# Designing a minibinder against a DUF3088 family protein

The binder covers a largely nonpolar helical face of its target, a DUF3088 family protein, along with the loops and strands beside it. It is 70 residues long, with an N-terminal loop leading into four helices.

Target sequence: MSDAVRADLFLLKPGFGDPAFPDDVFFDRYSALLEGVLVAFPKLASAIQVHHVDFERPRREVIRLAGENCQTLPRLVLPPGLGSHHATDEFEGRRSVAGATSIVAVLVELYDIPPPHP

Starting binder: QDEEENPEIFKNKSYRQFEALFLLKYRAQQKGITAKEELKKNGKPIMKYFSSKKDFEKAIENLSKILKSQ

Folding the sequences together gives this model.
């Protein structure tokens, strides 16, 4: 019997604060792009768990799955045993993909969505 | 610092469509209204990023399902 572990997609939460700009809230366009992909392809929700992460370090949720040196977002942590040329980081048996463009490439390659038209 | 930004990806219409779908969802949620209501008020700039009305309507239908599941 196969037990499918979902990939973990870490995104900056929309409306995050930044101590350098104490009176402002922000959204990250690259995280927002991936949120939009999930809107367009809702089938991904069965294979990918989304985590909305605060801006401030340490990002403990990310560290636990991707390691202390891999806290940059957006980041997709793949299930054990699954890999891609785009997944250049590895921590405790799981590979991860950093950056919106590389993550979209992995979603096309491994999660069966059509590529964005050029 | 987070991932190296490449703002040129937003010259690509497909990526602009994805961002636009999220912004519609987010604005509707912040206002406590449906995506359909938000679209009616502020949808014109978003619609231009879709290749056809059919593609746009399908994306809005998917967004509505996502908002219901939250």
């Amino acid at each position: 019997m196969s037990d499918a572990v979902r990939a973990d997609l870490f995104l900056l939460k929309p409306g995050f604060g930044d101590p350098a700009f104490p009176d402002d809230v922000f959204f990250d366009r690259y995280s927002a792009l991936l949120e939009g992909v999930l809107v367009a392809f809702p089938k991904l929700a069965s294979a990918i768990q989304v985590h909305h992460v605060d801006f401030e370090r340490p990002r403990r949720e990310v560290i636990r799955l991707a390691g202390e040196n891999c806290q940059t977002l957006p980041r997709l942590v793949l299930p054990p045993g699954l890999g891609s040329h785009h997944a250049t980081d590895e921590f405790e048996g799981r590979r991860s993909v950093a950056g919106a463009t590389s993550i979209v490439a992995v979603l096309v390659e491994l999660y069966d969505i059509p590529p964005p038209h050029p | 610092q987070d991932e190296e930004e490449n703002p040129e990806i937003f010259k690509n219409k497909s990526y602009r469509q994805f961002e636009a779908l999220f912004l519609l969802k987010y604005r509707a949620q912040q206002k406590g209204i449906t995506a359909k209501e938000e679209l009616k008020k502020n949808g014109k700039p978003i619609m231009k990023y879709f290749s056809s009305k059919k593609d746009f309507e399908k994306a809005i239908e998917n967004l509505s399902k996502i908002l219901k599941s939250q």

Every structure here, and every gain, loss or tie, is computed rather than measured. Each round edits the running best, initially the starting binder, and is compared with it.

## The N-terminal loop and the helices

Problem 1. Is D2F+S14A predicted to hurt or help binding?

Solution. It hurts, and the variant has no reliable pose. Binder D2 forms a salt bridge with target R59 and a hydrogen bond to the L73 backbone, while binder S14 bonds to the target's H117 backbone. Neither new side chain can hydrogen-bond, which may explain the loss.

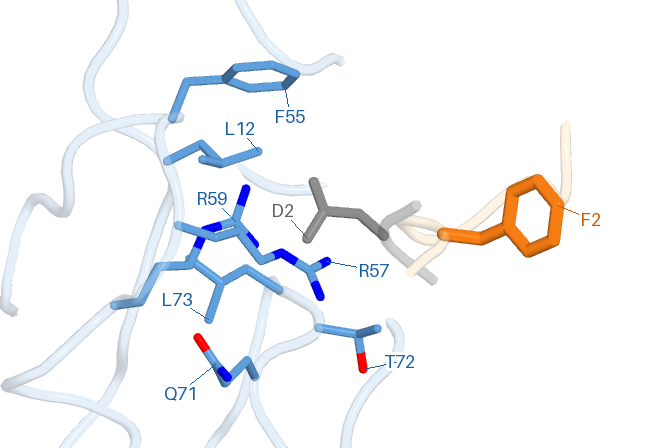
D2F near target R57, R59 and L73; in the close-ups, old side chains are gray, new ones orange and target residues blue. The close-ups each come from a single predicted structure, whose polar contacts are dashed; the text counts only contacts that most of the models share.

Problem 2. Up, down or flat: where does E3K+F18I send predicted binding?

Solution. Far down, with no dependable pose. Binder E3 hydrogen-bonds to target T72, and binder F18 lies against target L33, G36, V37, A40 and F41. Reversing the charge or replacing the broad ring with a branched chain could each spoil the fit.

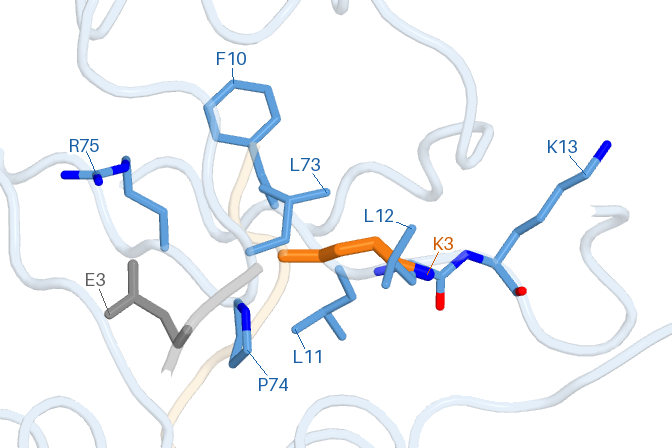
E3K near target L12, L73 and R75, with the variant overlaid on the earlier pose.

Problem 3. Should you expect N42R+F56V to leave binding intact or change it?

Solution. Expect a large change for the worse, with no trustworthy pose. Neither binder N42 in helix 3 nor F56 in helix 4 steadily touches the target, so contacts do not explain this. Shrinking F56 might weaken the binder's own fold.

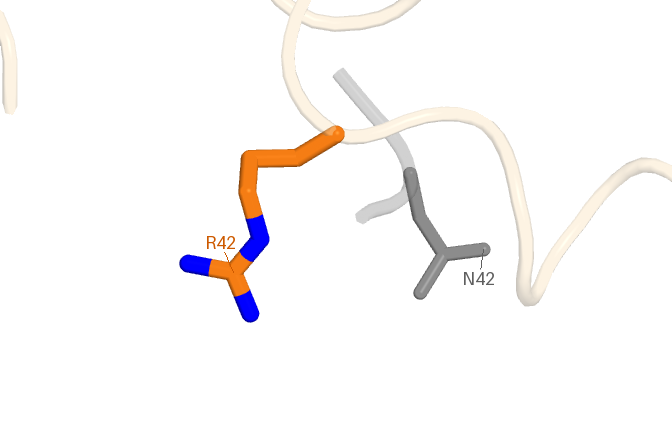
N42R, with no target residue near enough to draw.

Problem 4. Would the F22Y+I66L variant be predicted to lose its grip?

Solution. No, its grip stays about the same, and the running best stands. In helix 2, Y22 keeps the old ring's contacts with target P14, A32 and E35, suggesting room for a hydroxyl. In helix 4, L66 only grazes target V39, where I66 rested. Binder D2 and E3 also lose their hydrogen bonds to target L73 and T72.

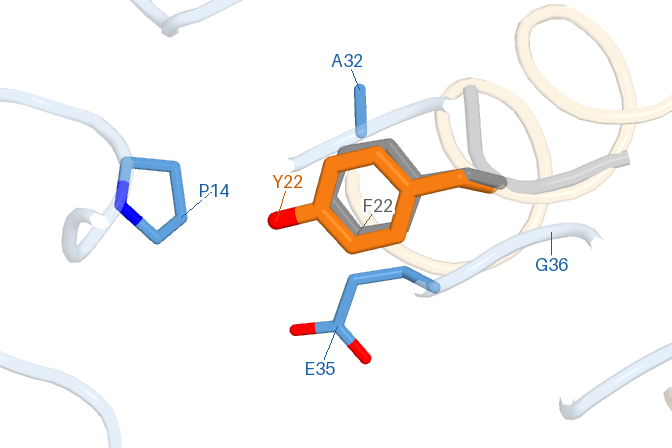
F22Y beside target P14, A32, E35 and G36.

Problem 5. Does D2E+Y15F make the modelled association less stable?

Solution. No, it becomes far more stable, and this variant is the new running best. Binder E2 keeps the links to target R59 and L73, and its longer chain also reaches L12. In helix 2, F15 meets target L33, V104 and P116 just as Y15 did. Shedding a hydroxyl plausibly suits that nonpolar patch, but neither edit can be credited alone.

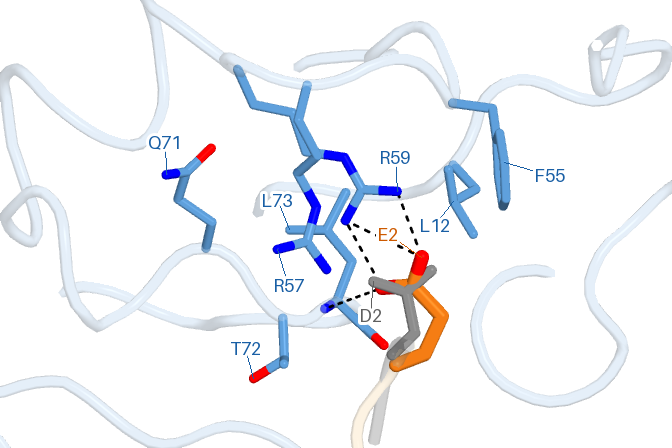
D2E among target L12, R57, R59 and L73.

## The helical face and its flanking loops

Problem 6. Does N62Q+L63F hurt or help predicted binding?

Solution. It hurts badly, leaving the pose uncertain. In helix 4, binder N62 hydrogen-bonds to the target's A40 backbone and touches P42, while binder L63 rests on target V39. A longer amide and a bulkier ring may not fit this close approach.

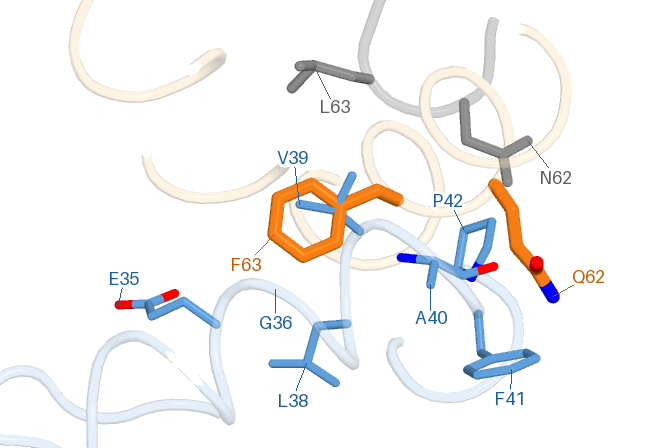
N62Q+L63F near target V39, A40 and P42, with the variant overlaid on the earlier pose.

Problem 7. With E2A+F18H, is predicted binding up, down or flat?

Solution. Down. Binder A2 gives up the contacts with target L12, R59 and L73, and just brushes T72. Binder H18 still meets target L33, G36 and V37 but misses A40 and F41, as might be expected of a smaller, more polar ring. The N-terminal loop gains other contacts, including a salt bridge from binder E3 to target R57, apparently without making up the loss.

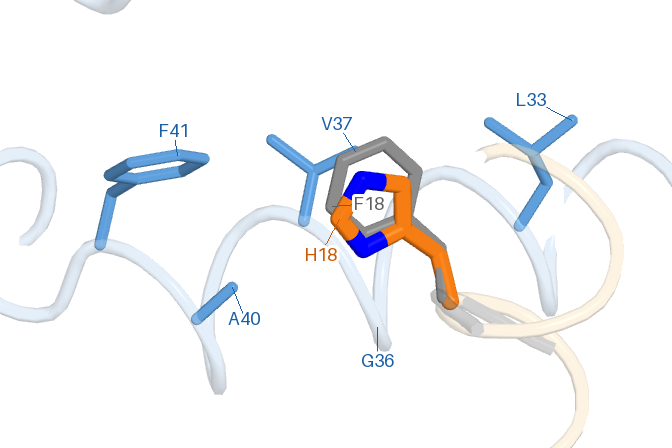
F18H against target L33, G36, V37, A40 and F41.

Problem 8. Should you expect binding to remain intact with E19A+N62L?

Solution. No, expect it to worsen greatly, with no reliable pose. Alanine cannot make the salt bridge from binder E19, in helix 2, to target R29. Leucine is close to N62 in size but cannot donate its side-chain hydrogen bond to the target's A40 backbone. Either loss could matter.

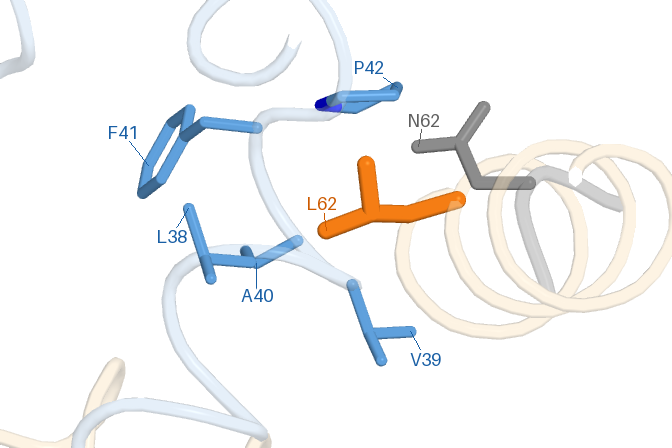
N62L near target V39, A40 and P42, with the variant overlaid on the earlier pose.

Problem 9. Would E5D+N6D loosen the modelled grip?

Solution. Yes, greatly, and no clear pose emerges. Binder E5 lies against target Y30, G99 and A100 and bonds to the backbone of A100 and T101. Aspartate keeps the charge but may be too short to get there. Binder N6 scarcely meets target Y30, and D6 adds charge to an already acidic loop.

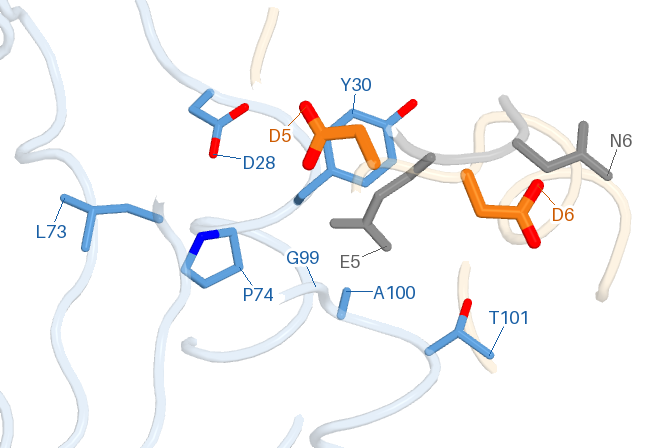
E5D+N6D near target Y30, G99, A100 and T101.

Problem 10. Is S14V+K25A predicted to destabilize the association?

Solution. Yes, it becomes much less stable, with no dependable pose. Both edits fall in helix 2. Valine lacks the hydroxyl that binder S14 can offer the target's H117 backbone, and alanine removes the salt bridge from binder K25 to target E35. Their separate costs are unknown.

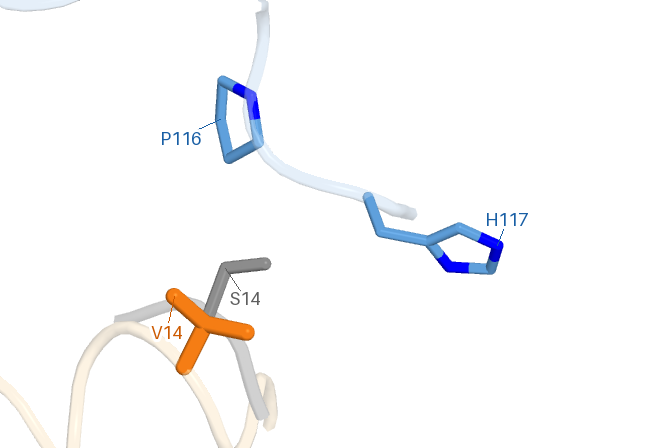
S14V beside target P116 and H117.

## Around target Y30 and V39

Problem 11. Is Q1N+A35S expected to hurt or help binding?

Solution. It helps, and the variant becomes the running best, retaining D2E+Y15F. Binder Q1 made a backbone hydrogen bond to target R57, whereas N1 lies against target Y30 and hydrogen-bonds to it. Binder E5 adds a bond to target T101, and binder E2 trades target L12 for T72. Binder position 35, in a loop, has no steady contact before or after. A better-seated N-terminus is a plausible cause, though Q1N is not tested alone.

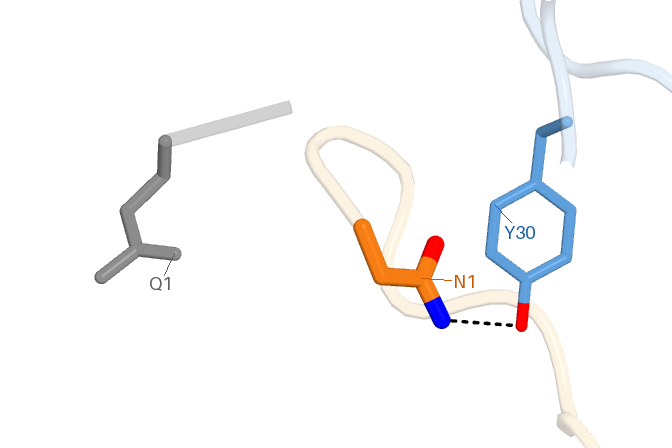
Q1N beside target Y30, with the old binder overlaid on the new pose.

Problem 12. Does I9L+R16N move predicted binding up or down, or leave it flat?

Solution. Far down. In helix 1, L9 keeps I9's contact with target Y30 and adds L33 and T101, but binder N1 and E5 lose hydrogen bonds to Y30. Binder position 16 has no steady target contact either way. The extra packing may come at the price of displacing the N-terminal loop.

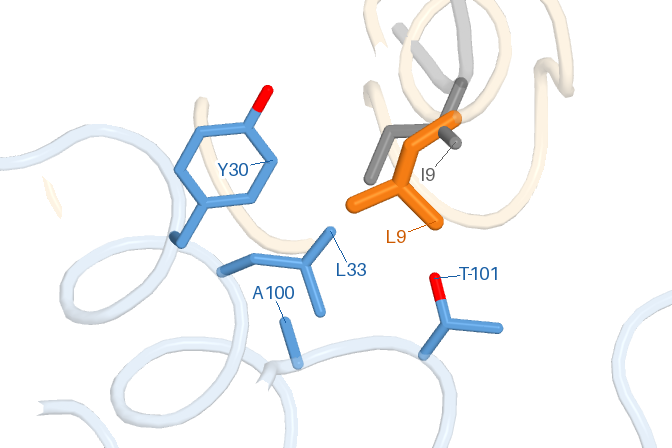
I9L among target Y30, L33, A100 and T101.

Problem 13. Should you expect K25M+L63K to preserve binding or alter it?

Solution. Expect it to become much worse. Binder M25 settles against target V39, which K25 only skims in the running best, and binder K63 touches V39 as L63 did. A charge beside that nonpolar side chain may be costly. Farther off, binder N1 loses its hydrogen bond to target Y30, and binder E3 and E5 lose contact with target G99 and A100, respectively.

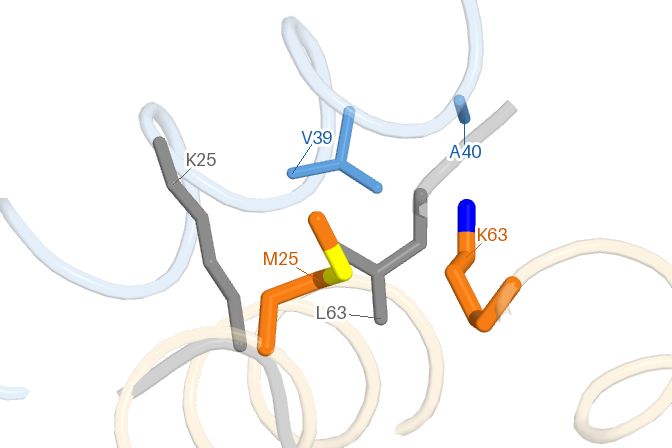
L63K+K25M near target V39 and A40.

Problem 14. Would the E5M+F10E variant lose grip in the model?

Solution. Yes, its grip loosens sharply. Binder M5 hardly reaches target Y30 and loses E5's hydrogen bonds to Y30, A100 and T101. In helix 1, E10 swaps F10's packing against target R29, Y30 and L33 for a salt bridge to R29. Binder N1 leaves target Y30 too. The bridge and new bonds from binder N6 to target Y30 and T101 seem a poor exchange.

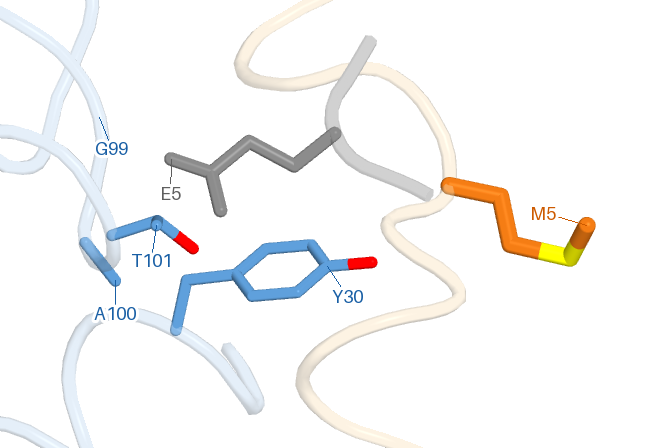
E5M near target Y30, G99, A100 and T101.

## Helix 2 and the contacts on either side

Problem 15. Does F18L+L63D make the predicted association less stable?

Solution. Yes, much less, and the pose is uncertain. Leucine is nonpolar but may not span the target patch from L33 to F41 as binder F18 does. Binder D63 puts a charge where L63 meets target V39, another possible penalty.

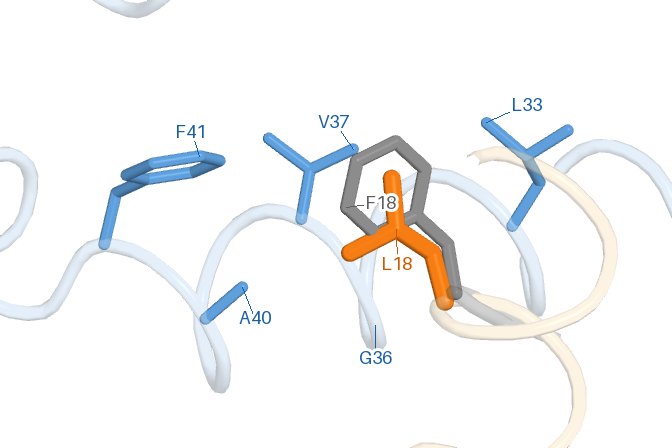
F18L near target L33, G36, V37, A40 and F41.

Problem 16. Is E2L+F22L predicted to help or hurt binding?

Solution. It hurts greatly, leaving no trustworthy pose. Binder E2 now forms salt bridges with target R57 and R59, which leucine cannot do. Binder F22 covers target P14, A32 and E35, and the tie in round 4 hints that this site prefers an aromatic ring.

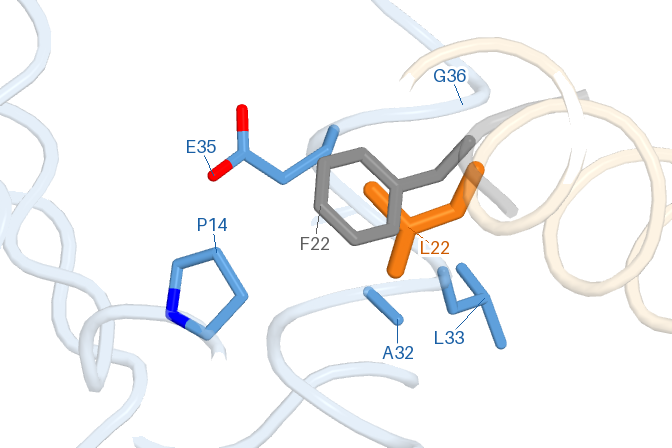
F22L near target P14, A32 and E35, with the variant overlaid on the earlier pose.

Problem 17. Up, down or flat: what is predicted for binding with E3W+E19D?

Solution. Far down. Binder W3 still touches target A98 and G99 but loses E3's hold on T72. Binder D19 meets target A32 and L33 without bridging to R29, perhaps because it is too short. Binder N1 and N12 also lose their bonds to target Y30 and H117, and added packing by binder I9 and S14 seems not to compensate.

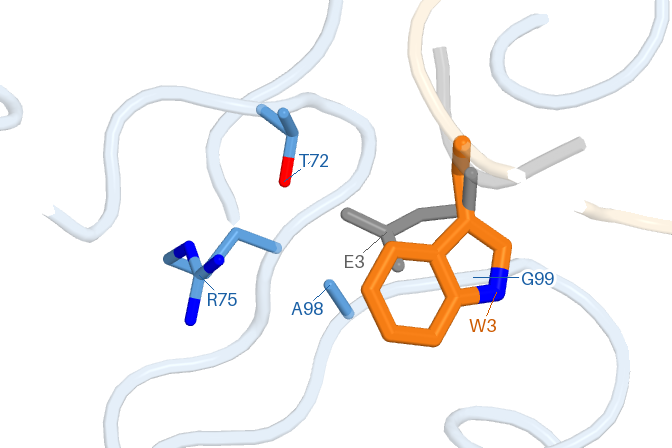
E3W near target T72, R75, A98 and G99.

## The whole interface

The best design overall comes from round 11 and carries Q1N+D2E+Y15F+A35S. Its predicted binding is far better than the starting binder's, and its interface is modelled with confidence.

Final binder: NEEEENPEIFKNKSFRQFEALFLLKYRAQQKGITSKEELKKNGKPIMKYFSSKKDFEKAIENLSKILKSQ

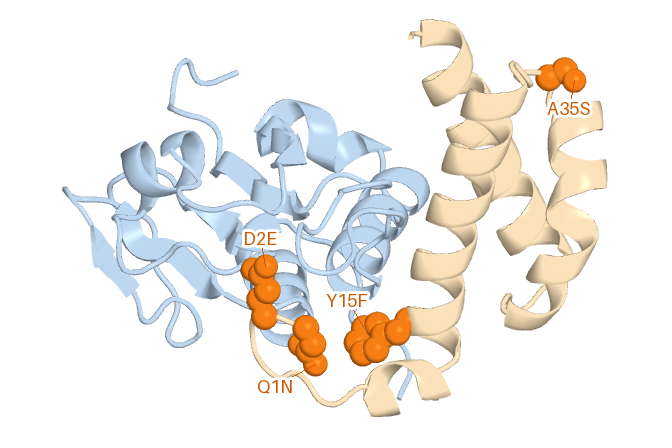
The final complex, with the target pale blue, the binder pale orange and side chains that differ from the start as orange spheres.

Because the edits come in pairs, single-position preferences are inferences. On the target's helical face, the predictions favor aromatic rings: binder F10 over target Y30 and L33, F15 by V104 and P116, F18 across L33 to F41, and phenylalanine or tyrosine at 22 by P14. Target V39 appears to suit the aliphatic binder residues L21, L63 and I66.

Around that core, the predictions favor polar side chains of the right length. Binder E2 pairs with target R57 and R59, E3 with T72, E5 with A100 and T101, and E19 with R29. Binder N1 bonds to target Y30, S14 to the H117 backbone, and N62 to the V39 and A40 backbone.

The predictions argue against shortening binder E5 or E19, making its hydrogen-bonding side chains nonpolar, shrinking the rings at 18 and 22, or placing a charge or a bulky ring at 63. They also counsel against added packing that comes with a looser N-terminal loop.